# Side-chain substitutions in a minibinder against YncA

How does a small protein grip a surface made largely of loops? This site on the L-amino acid N-acyltransferase YncA, from Rhodanobacteraceae, mixes exposed glycine backbone, hydrophobic patches and charges of both signs. A binder has to cover the greasy parts while replacing the water around the polar ones.

Target: MTAGIRQQLPWTVRRAGPVDVDTLVALCAEHARYERAAYDPNGKAARLERVLSGEPSRLTAWVAEVDGTAIGYVAATSEFSTWSAGDFLHMDCLFVREGYRGLGVGAALMATLVAFARERGYAEVQWQTPDWNTEAERFYRREGALAQGKLRFSLAIAASEGRDGSFSAPASSP

Starting binder, 82 residues: SDEERREREELILKIARNVVGFGRSYARGVLRVLARRARDDGNDELLALLDRARASLEAGDDDAFVDDLFDALYASPHFDDP

Predicted structure:
């Protein structure tokens, strides 16, 4: 009974790649519905494939799975702070499918992101959650995060060449 | 509110049924994770509920397991975590 502890999680967490974009789009659609946000999947798989194929990739993501079935994901972007003159990670999304919540999956996804940040020398991970989502706020505080109140502004920029003018991620982080 | 309580109970029941639906090996793994968290929290009451669920699981009584896991999840301070 010596090594069973290391490998005893009922799910796996693995790095997502370009081959996972259909899965990621499906999870994003569920995530947006949970957050009461609009999500149009049209064209998103192709755009996610391109960004995940980049070197370095602007987007890093992981999927939690049970028997090849995705049950949640976390995604982050590398950002730069002018004030600290240093890099930080922005956790863009953290979501666990409804039937798999409360089991520690979100904590495992977040721990994976934090380990990645530590390995790559990022000093901080930052994110947002909607002010109505007190469940997520309790979870984040329990995980040791410090909350800071700020207003999030967005200004739509009209696309001159037919590009999507949407700028902000949904206020969708758990 | 009665609506919020009903929604919480329905979610927790859905979770408990999904756990048994993946089989005993998965359910055993889930119980192990929950017990570790309860021990880290010093939550002896939750540990007792999880022990009851483990006994039902090992007895092969899926209906009892779902009920016992429901009680443990409902009592957990983590019940609505992602």
């Amino acid at each position: 009974m010596t090594a069973g502890i290391r490998q005893q999680l009922p799910w796996t967490v693995r790095r997502a790649g370009p081959v996972d974009v259909d899965t990621l789009v499906a999870l994003c659609a569920e995530h947006a519905r949970y957050e009461r946000a609009a999500y149009d999947p049209n064209g998103k798989a192709a755009r996610l494939e391109r960004v995940l194929s980049g070197e370095p990739s602007r987007l890093t993501a992981w999927v939690a799975e049970v028997d090849g079935t995705a049950i949640g994901y976390v995604a982050a972007t590398s950002e730069f702070s002018t004030w600290s003159a240093g890099d930080f990670l922005h956790m863009d999304c953290l979501f666990v499918r409804e039937g798999y919540r409360g089991l520690g999956v979100g904590a495992a996804l977040m721990a994976t992101l934090v380990a990645f940040a530590r390995e790559r020398g990022y000093a901080e991970v930052q994110w947002q959650t909607p002010d109505w989502n007190t469940e997520a706020e309790r979870f984040y505080r329990r995980e040791g995060a410090l909350a800071q109140g700020k207003l999030r502004f967005s200004l739509a920029i009209a696309a001159s060449e037919g590009r999507d003018g949407s700028f902000s991620a949904p206020a969708s982080s758990p | 509110s009665d609506e919020e309580r009903r929604e919480r109970e329905e979610l927790i029941l859905k979770i408990a049924r999904n756990v048994v639906g993946f089989g005993r090996s998965y359910a055993r793994g889930v119980l192990r994770v929950l017990a570790r968290r309860a021990r880290d929290d010093g939550n002896d009451e939750l540990l007792a509920l999880l022990d009851r669920a483990r006994a039902s699981l090992e007895a092969g009584d899926d209906d009892a397991f779902v009920d016992d896991l429901f009680d443990a999840l409902y009592a957990s301070p983590h019940f609505d975590d992602p």

All structures and outcomes here come from computational prediction, with nothing measured.

The binder's first two helices lie against the target's loops, while its tail reaches target F139 and R142. Each design is compared with the incumbent, the best so far.

## P to V at position 82

Does valine make this binder stickier?

Prediction: No, less sticky.

Binder P82, the last residue, rests against target V96 and F139 and shares a backbone hydrogen bond with target G106. With valine, the binder cannot be placed reliably, suggesting that proline's rigid ring helps position the tail.

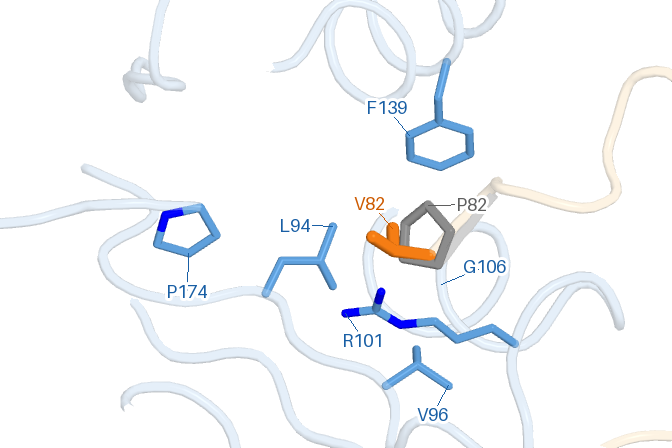
P to V at position 82 near target V96, G106 and F139, with the old side chain gray, the new orange and target residues blue. In every panel, a dashed line is a polar contact in that particular model; the text follows the consensus of the predictions, so the two can differ.

## L to Q at position 11, I to W at position 15

How would this pair change engagement with the target?

Prediction: It weakens engagement.

In the first helix, binder L11 touches target E98, and binder I15 meets target G99, R101 and L103. The variant's placement is uncertain. Either glutamine's polarity or tryptophan's bulk could be responsible.

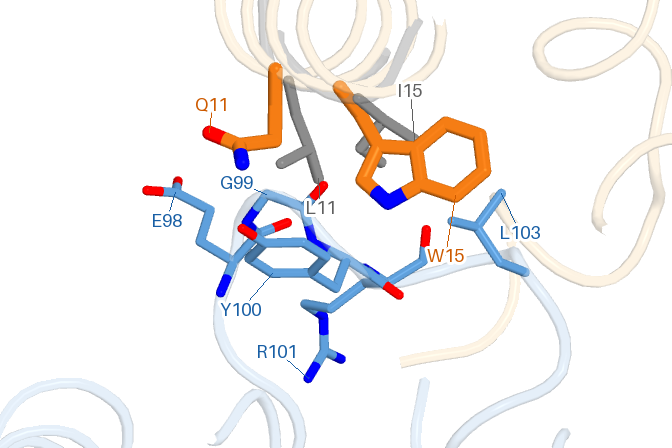
Q11 and W15 overlaid on the incumbent's pose, near target E98, G99 and L103.

## D to K at position 80

Does this charge reversal strengthen or weaken the complex?

Prediction: Weakens it.

Binder D80 sits near the like-charged target E135 but forms a salt bridge with target R138. Lysine yields no dependable complex, perhaps because repelling that arginine outweighs attracting the glutamate.

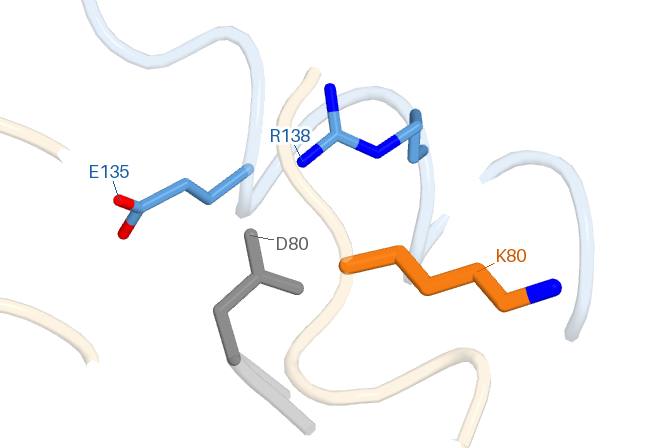
D to K at position 80, overlaid near target E135 and R138.

## F to M at position 79

If the tail carried methionine here, would binding get stronger?

Prediction: Yes, it would.

Binder F79 only grazes target G102, and methionine brushes target R101 and G102. Such faint contacts do not explain the gain. M79 joins the incumbent.

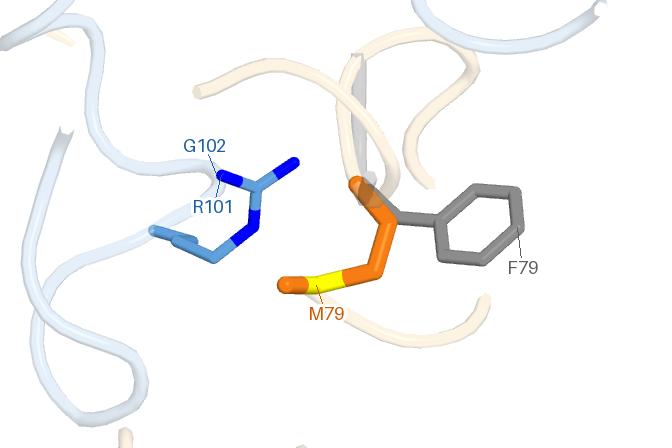
F to M at position 79, beside target R101 and G102.

## P to Q at position 82

How would binding shift with a terminal glutamine?

Prediction: It would likely weaken sharply.

Proline's contacts with target V96, G106 and F139 give way to an uncertain arrangement. A flexible, polar side chain probably replaces the compact ring poorly.

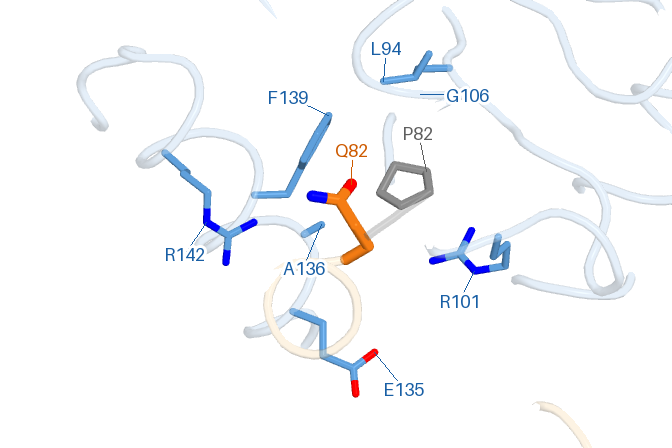
P to Q at position 82, overlaid near target G106 and F139.

## I to T at position 15, P to Y at position 82

Any binding penalty from this pair?

Prediction: Yes, a large one.

Threonine offers target L103 less hydrocarbon, while tyrosine needs more room than proline beside target F139. No reliable complex emerges, and the two effects cannot be separated.

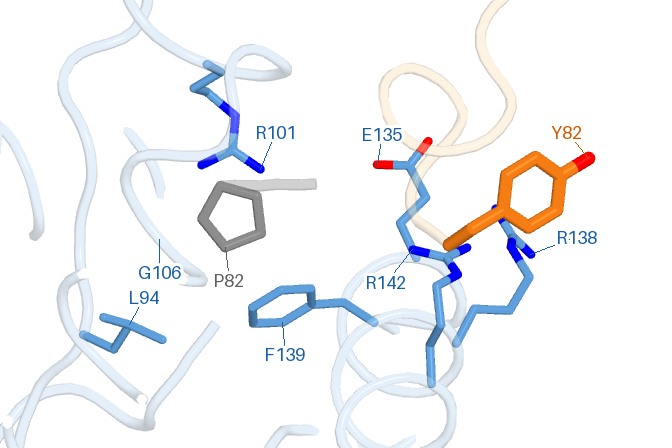
P to Y at position 82, overlaid near target G106 and F139.

## R to Q at position 36, P to E at position 77

Do these substitutions make the binder stickier?

Prediction: No, far less sticky.

Binder R36 has no consistent partner, while the backbone of binder P77 hydrogen-bonds to target R142. The variant lacks a clear binding position, possibly reflecting a looser tail or a more negative charge.

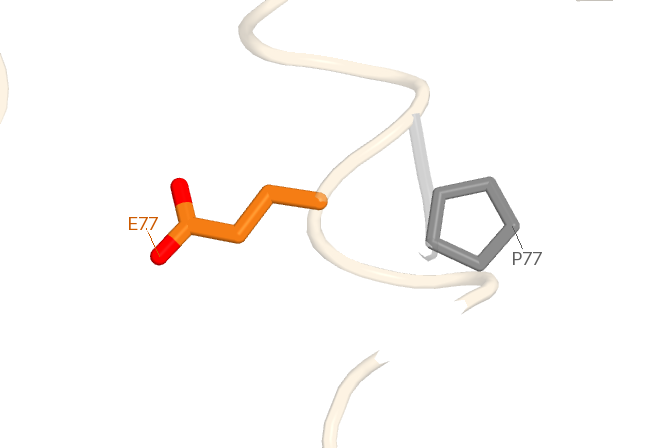
P to E at position 77, overlaid with no target residue close enough to draw.

## F to P at position 22, Y to F at position 26

How would replacing both aromatics change engagement?

Prediction: It weakens engagement greatly.

Binder F22 lies against target V66 and Y100, and binder Y26 against target P10 and V66. The new contacts are uncertain. Proline tends to disrupt helices, though this pair alone cannot assign blame.

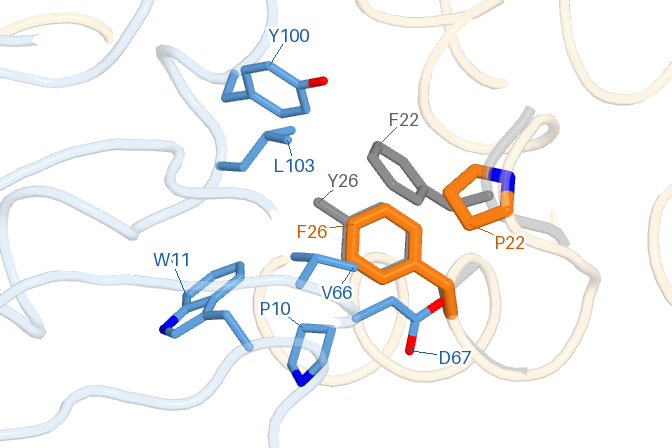
The P22 and F26 substitutions, overlaid near target P10, V66 and Y100.

## K to R at position 14, R to M at position 32

Does this pair strengthen or weaken the complex?

Prediction: Strengthens it considerably.

Binder R14 keeps lysine's salt bridge to target E98, though not its packing against target G99. Binder M32 gives up contacts with target Q7 and Q8, while binder R37 gains a hydrogen bond to the backbone of target G102. The helices may be settling differently. Both substitutions enter the incumbent.

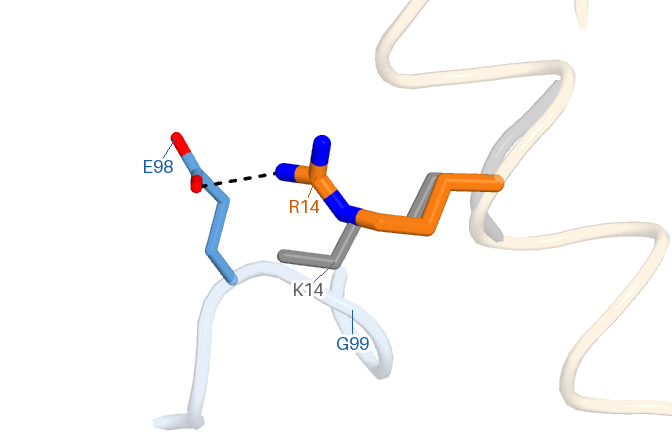
K to R at position 14, beside target E98 and G99.

## H to E at position 78

If the tail carried glutamate here, would binding get stronger?

Prediction: No, it would weaken substantially.

Histidine both packs against and hydrogen-bonds to target R142. Glutamate forms a salt bridge there and touches target G102, and new contacts appear elsewhere. However, binder R37, D80 and D81 lose their hydrogen bonds to target R101 and G102, which apparently matter more.

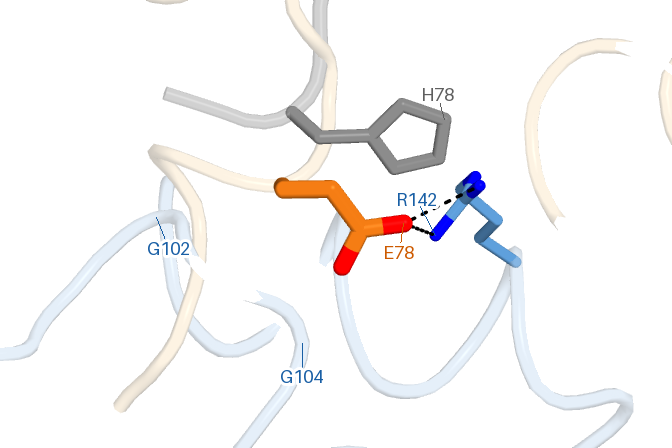
H to E at position 78, near target G102 and R142.

## H to N at position 78

How would binding shift with asparagine instead?

Prediction: It would likely weaken.

The smaller amide only skims target G102 and R142, and binder R37 again loses its hydrogen bond. Histidine's combination of reach and polarity may keep this region aligned.

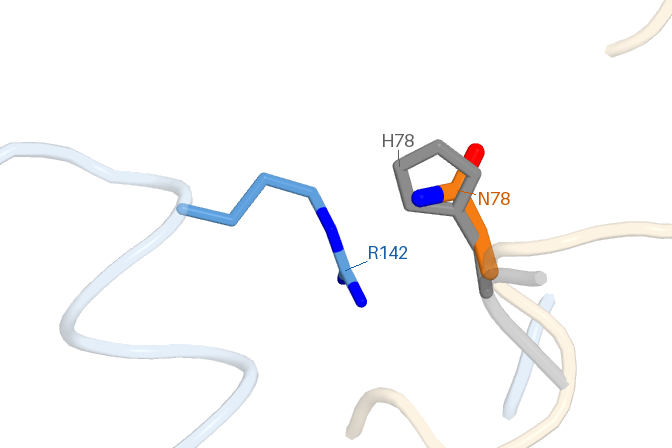
H to N at position 78, beside target R142.

## P to L at position 82

Any binding penalty from leucine?

Prediction: Yes, a heavy one.

Leucine is hydrophobic, like proline's target neighbours V96 and F139, yet the binder finds no convincing placement. Greasiness alone seems insufficient.

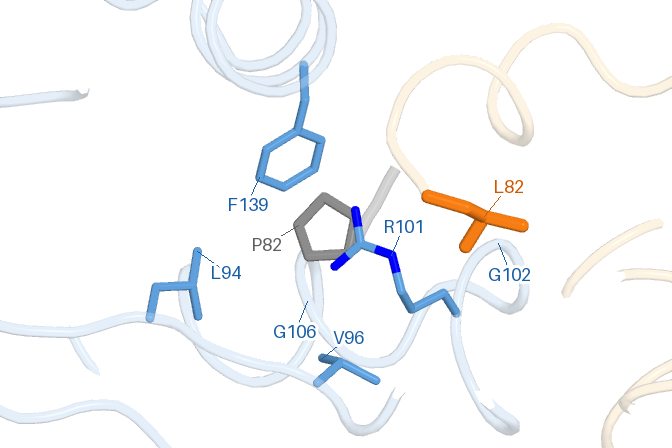
P to L at position 82, overlaid near target V96 and F139.

## R to K at position 14

Does returning to lysine make the binder stickier?

Prediction: No, less sticky.

With binder M32 retained, the salt bridge to target E98 fades to a glancing contact. This isolates a benefit of arginine, whose longer, broader side chain probably reaches the carboxylate more easily.

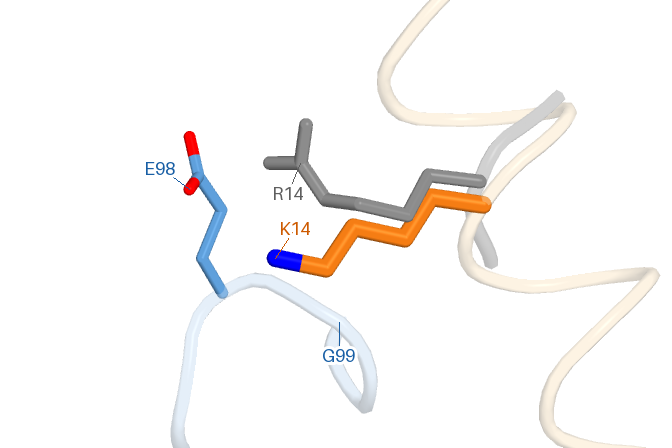
R to K at position 14, beside target E98 and G99.

## F to G at position 22, L to Q at position 73

How would these substitutions change engagement?

Prediction: They weaken it severely.

Glycine removes the ring covering target V66 and Y100. Glutamine adds polarity where the binder's fourth helix brushes target G102 and L103. Either could explain the poorly defined complex.

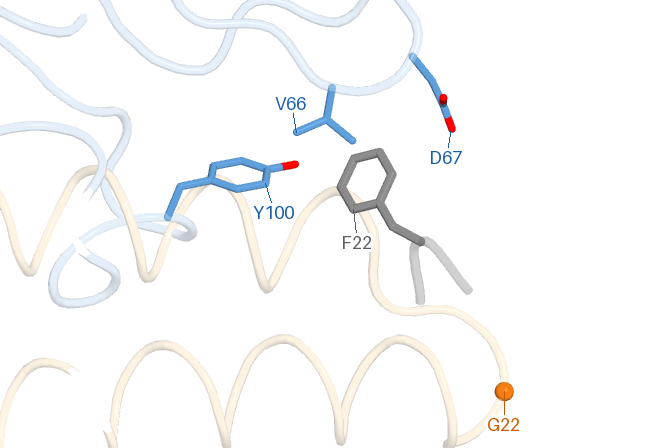
F to G at position 22, overlaid near target V66 and Y100.

## V to M at position 19, V to D at position 30

Does replacing these valines strengthen or weaken the complex?

Prediction: Weakens it greatly.

Binder V19 grazes target L103, and binder V30 sits against target P10. No trustworthy arrangement results. Methionine may crowd the interface, or aspartate may be costly to bury.

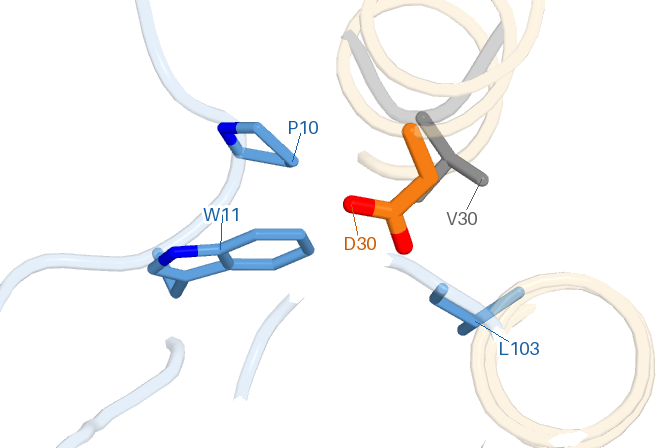
V to D at position 30, overlaid near target P10, W11 and L103.

## L to H at position 73, H to F at position 78

If the binder carried both, would binding get stronger?

Prediction: No, it would be much weaker.

Histidine brings polarity near target L103, while phenylalanine's ring cannot supply the hydrogen bond to target R142. The binder's position becomes uncertain, and both substitutions may contribute.

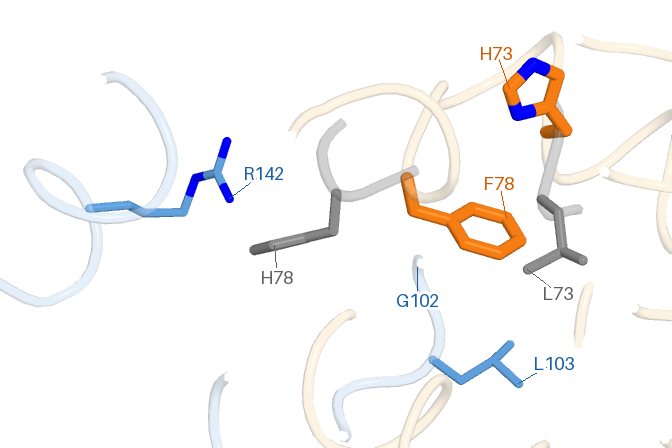
The H73 and F78 substitutions, overlaid near target G102, L103 and R142.

## Y to F at position 26

How would binding shift with this substitution alone?

Prediction: It would probably strengthen.

The ring still meets target P10 and V66, a nonpolar patch that may suit it better without the hydroxyl. Binder V19 gains packing against target L103, although binder D80 loses its salt bridge to target R138. F26 joins the incumbent, which suggests that proline at position 22 caused the earlier pair's loss.

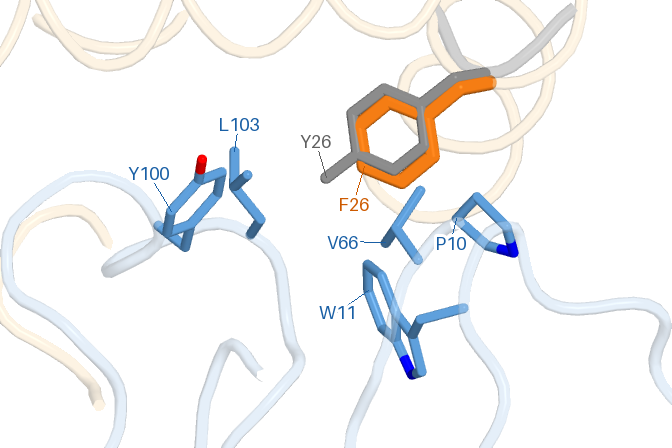
Y to F at position 26, near target P10 and V66.

## P to I at position 82

Any binding penalty from isoleucine?

Prediction: Yes, a large one.

Isoleucine keeps the backbone hydrogen bond to target G106 and touches target L94, F95, V96, F139 and Y140. These contacts do not explain the loss, though proline's backbone restraint may be what is missing.

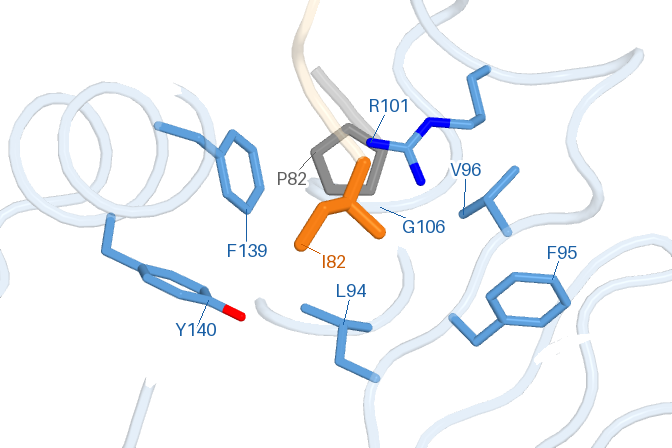
P to I at position 82, among target L94, V96, F139 and Y140.

## The final design

The best design carries F to M at position 79, K to R at position 14, R to M at position 32 and Y to F at position 26. Its predicted binding is far better than the starting binder's, and its interface is modelled with confidence.

Final binder: SDEERREREELILRIARNVVGFGRSFARGVLMVLARRARDDGNDELLALLDRARASLEAGDDDAFVDDLFDALYASPHMDDP

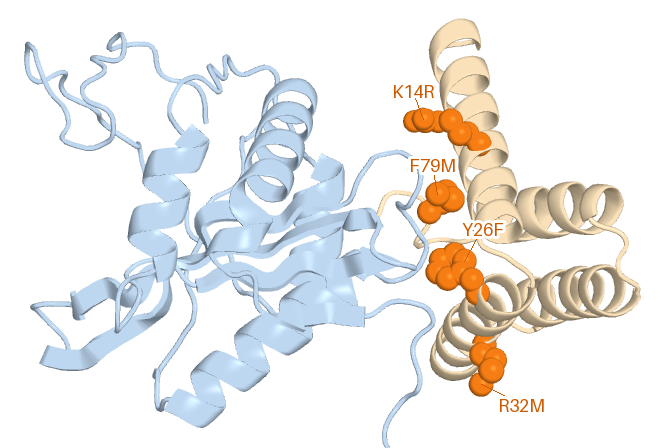
The final complex, with the target pale blue, the binder pale orange and substituted side chains as orange spheres.

## What this target wants

Along the binder's helices, the predictions favor nonpolar coverage: aromatic F22 and F26 over target V66, Y100 and P10, valines 30 and 33 against target P10, and aliphatic I15, V19, L34 and L73 around target L103. Arginine is preferred to lysine at binder position 14, opposite target E98, while binder N18 and R37 hydrogen-bond to the backbone of target G99 and G102.

In the binder's tail, they favor H78 against target R142, methionine over phenylalanine at 79, aspartate over lysine at 80, and proline at 82 over every replacement tried. Binder D81, never varied, links target G102 and R142.

The models argue against replacing that terminal proline or trading hydrogen bonds to the target's loop for new salt bridges. With less certainty, since these substitutions came in pairs, they also disfavor helix breakers and polar side chains in the binder's hydrophobic face.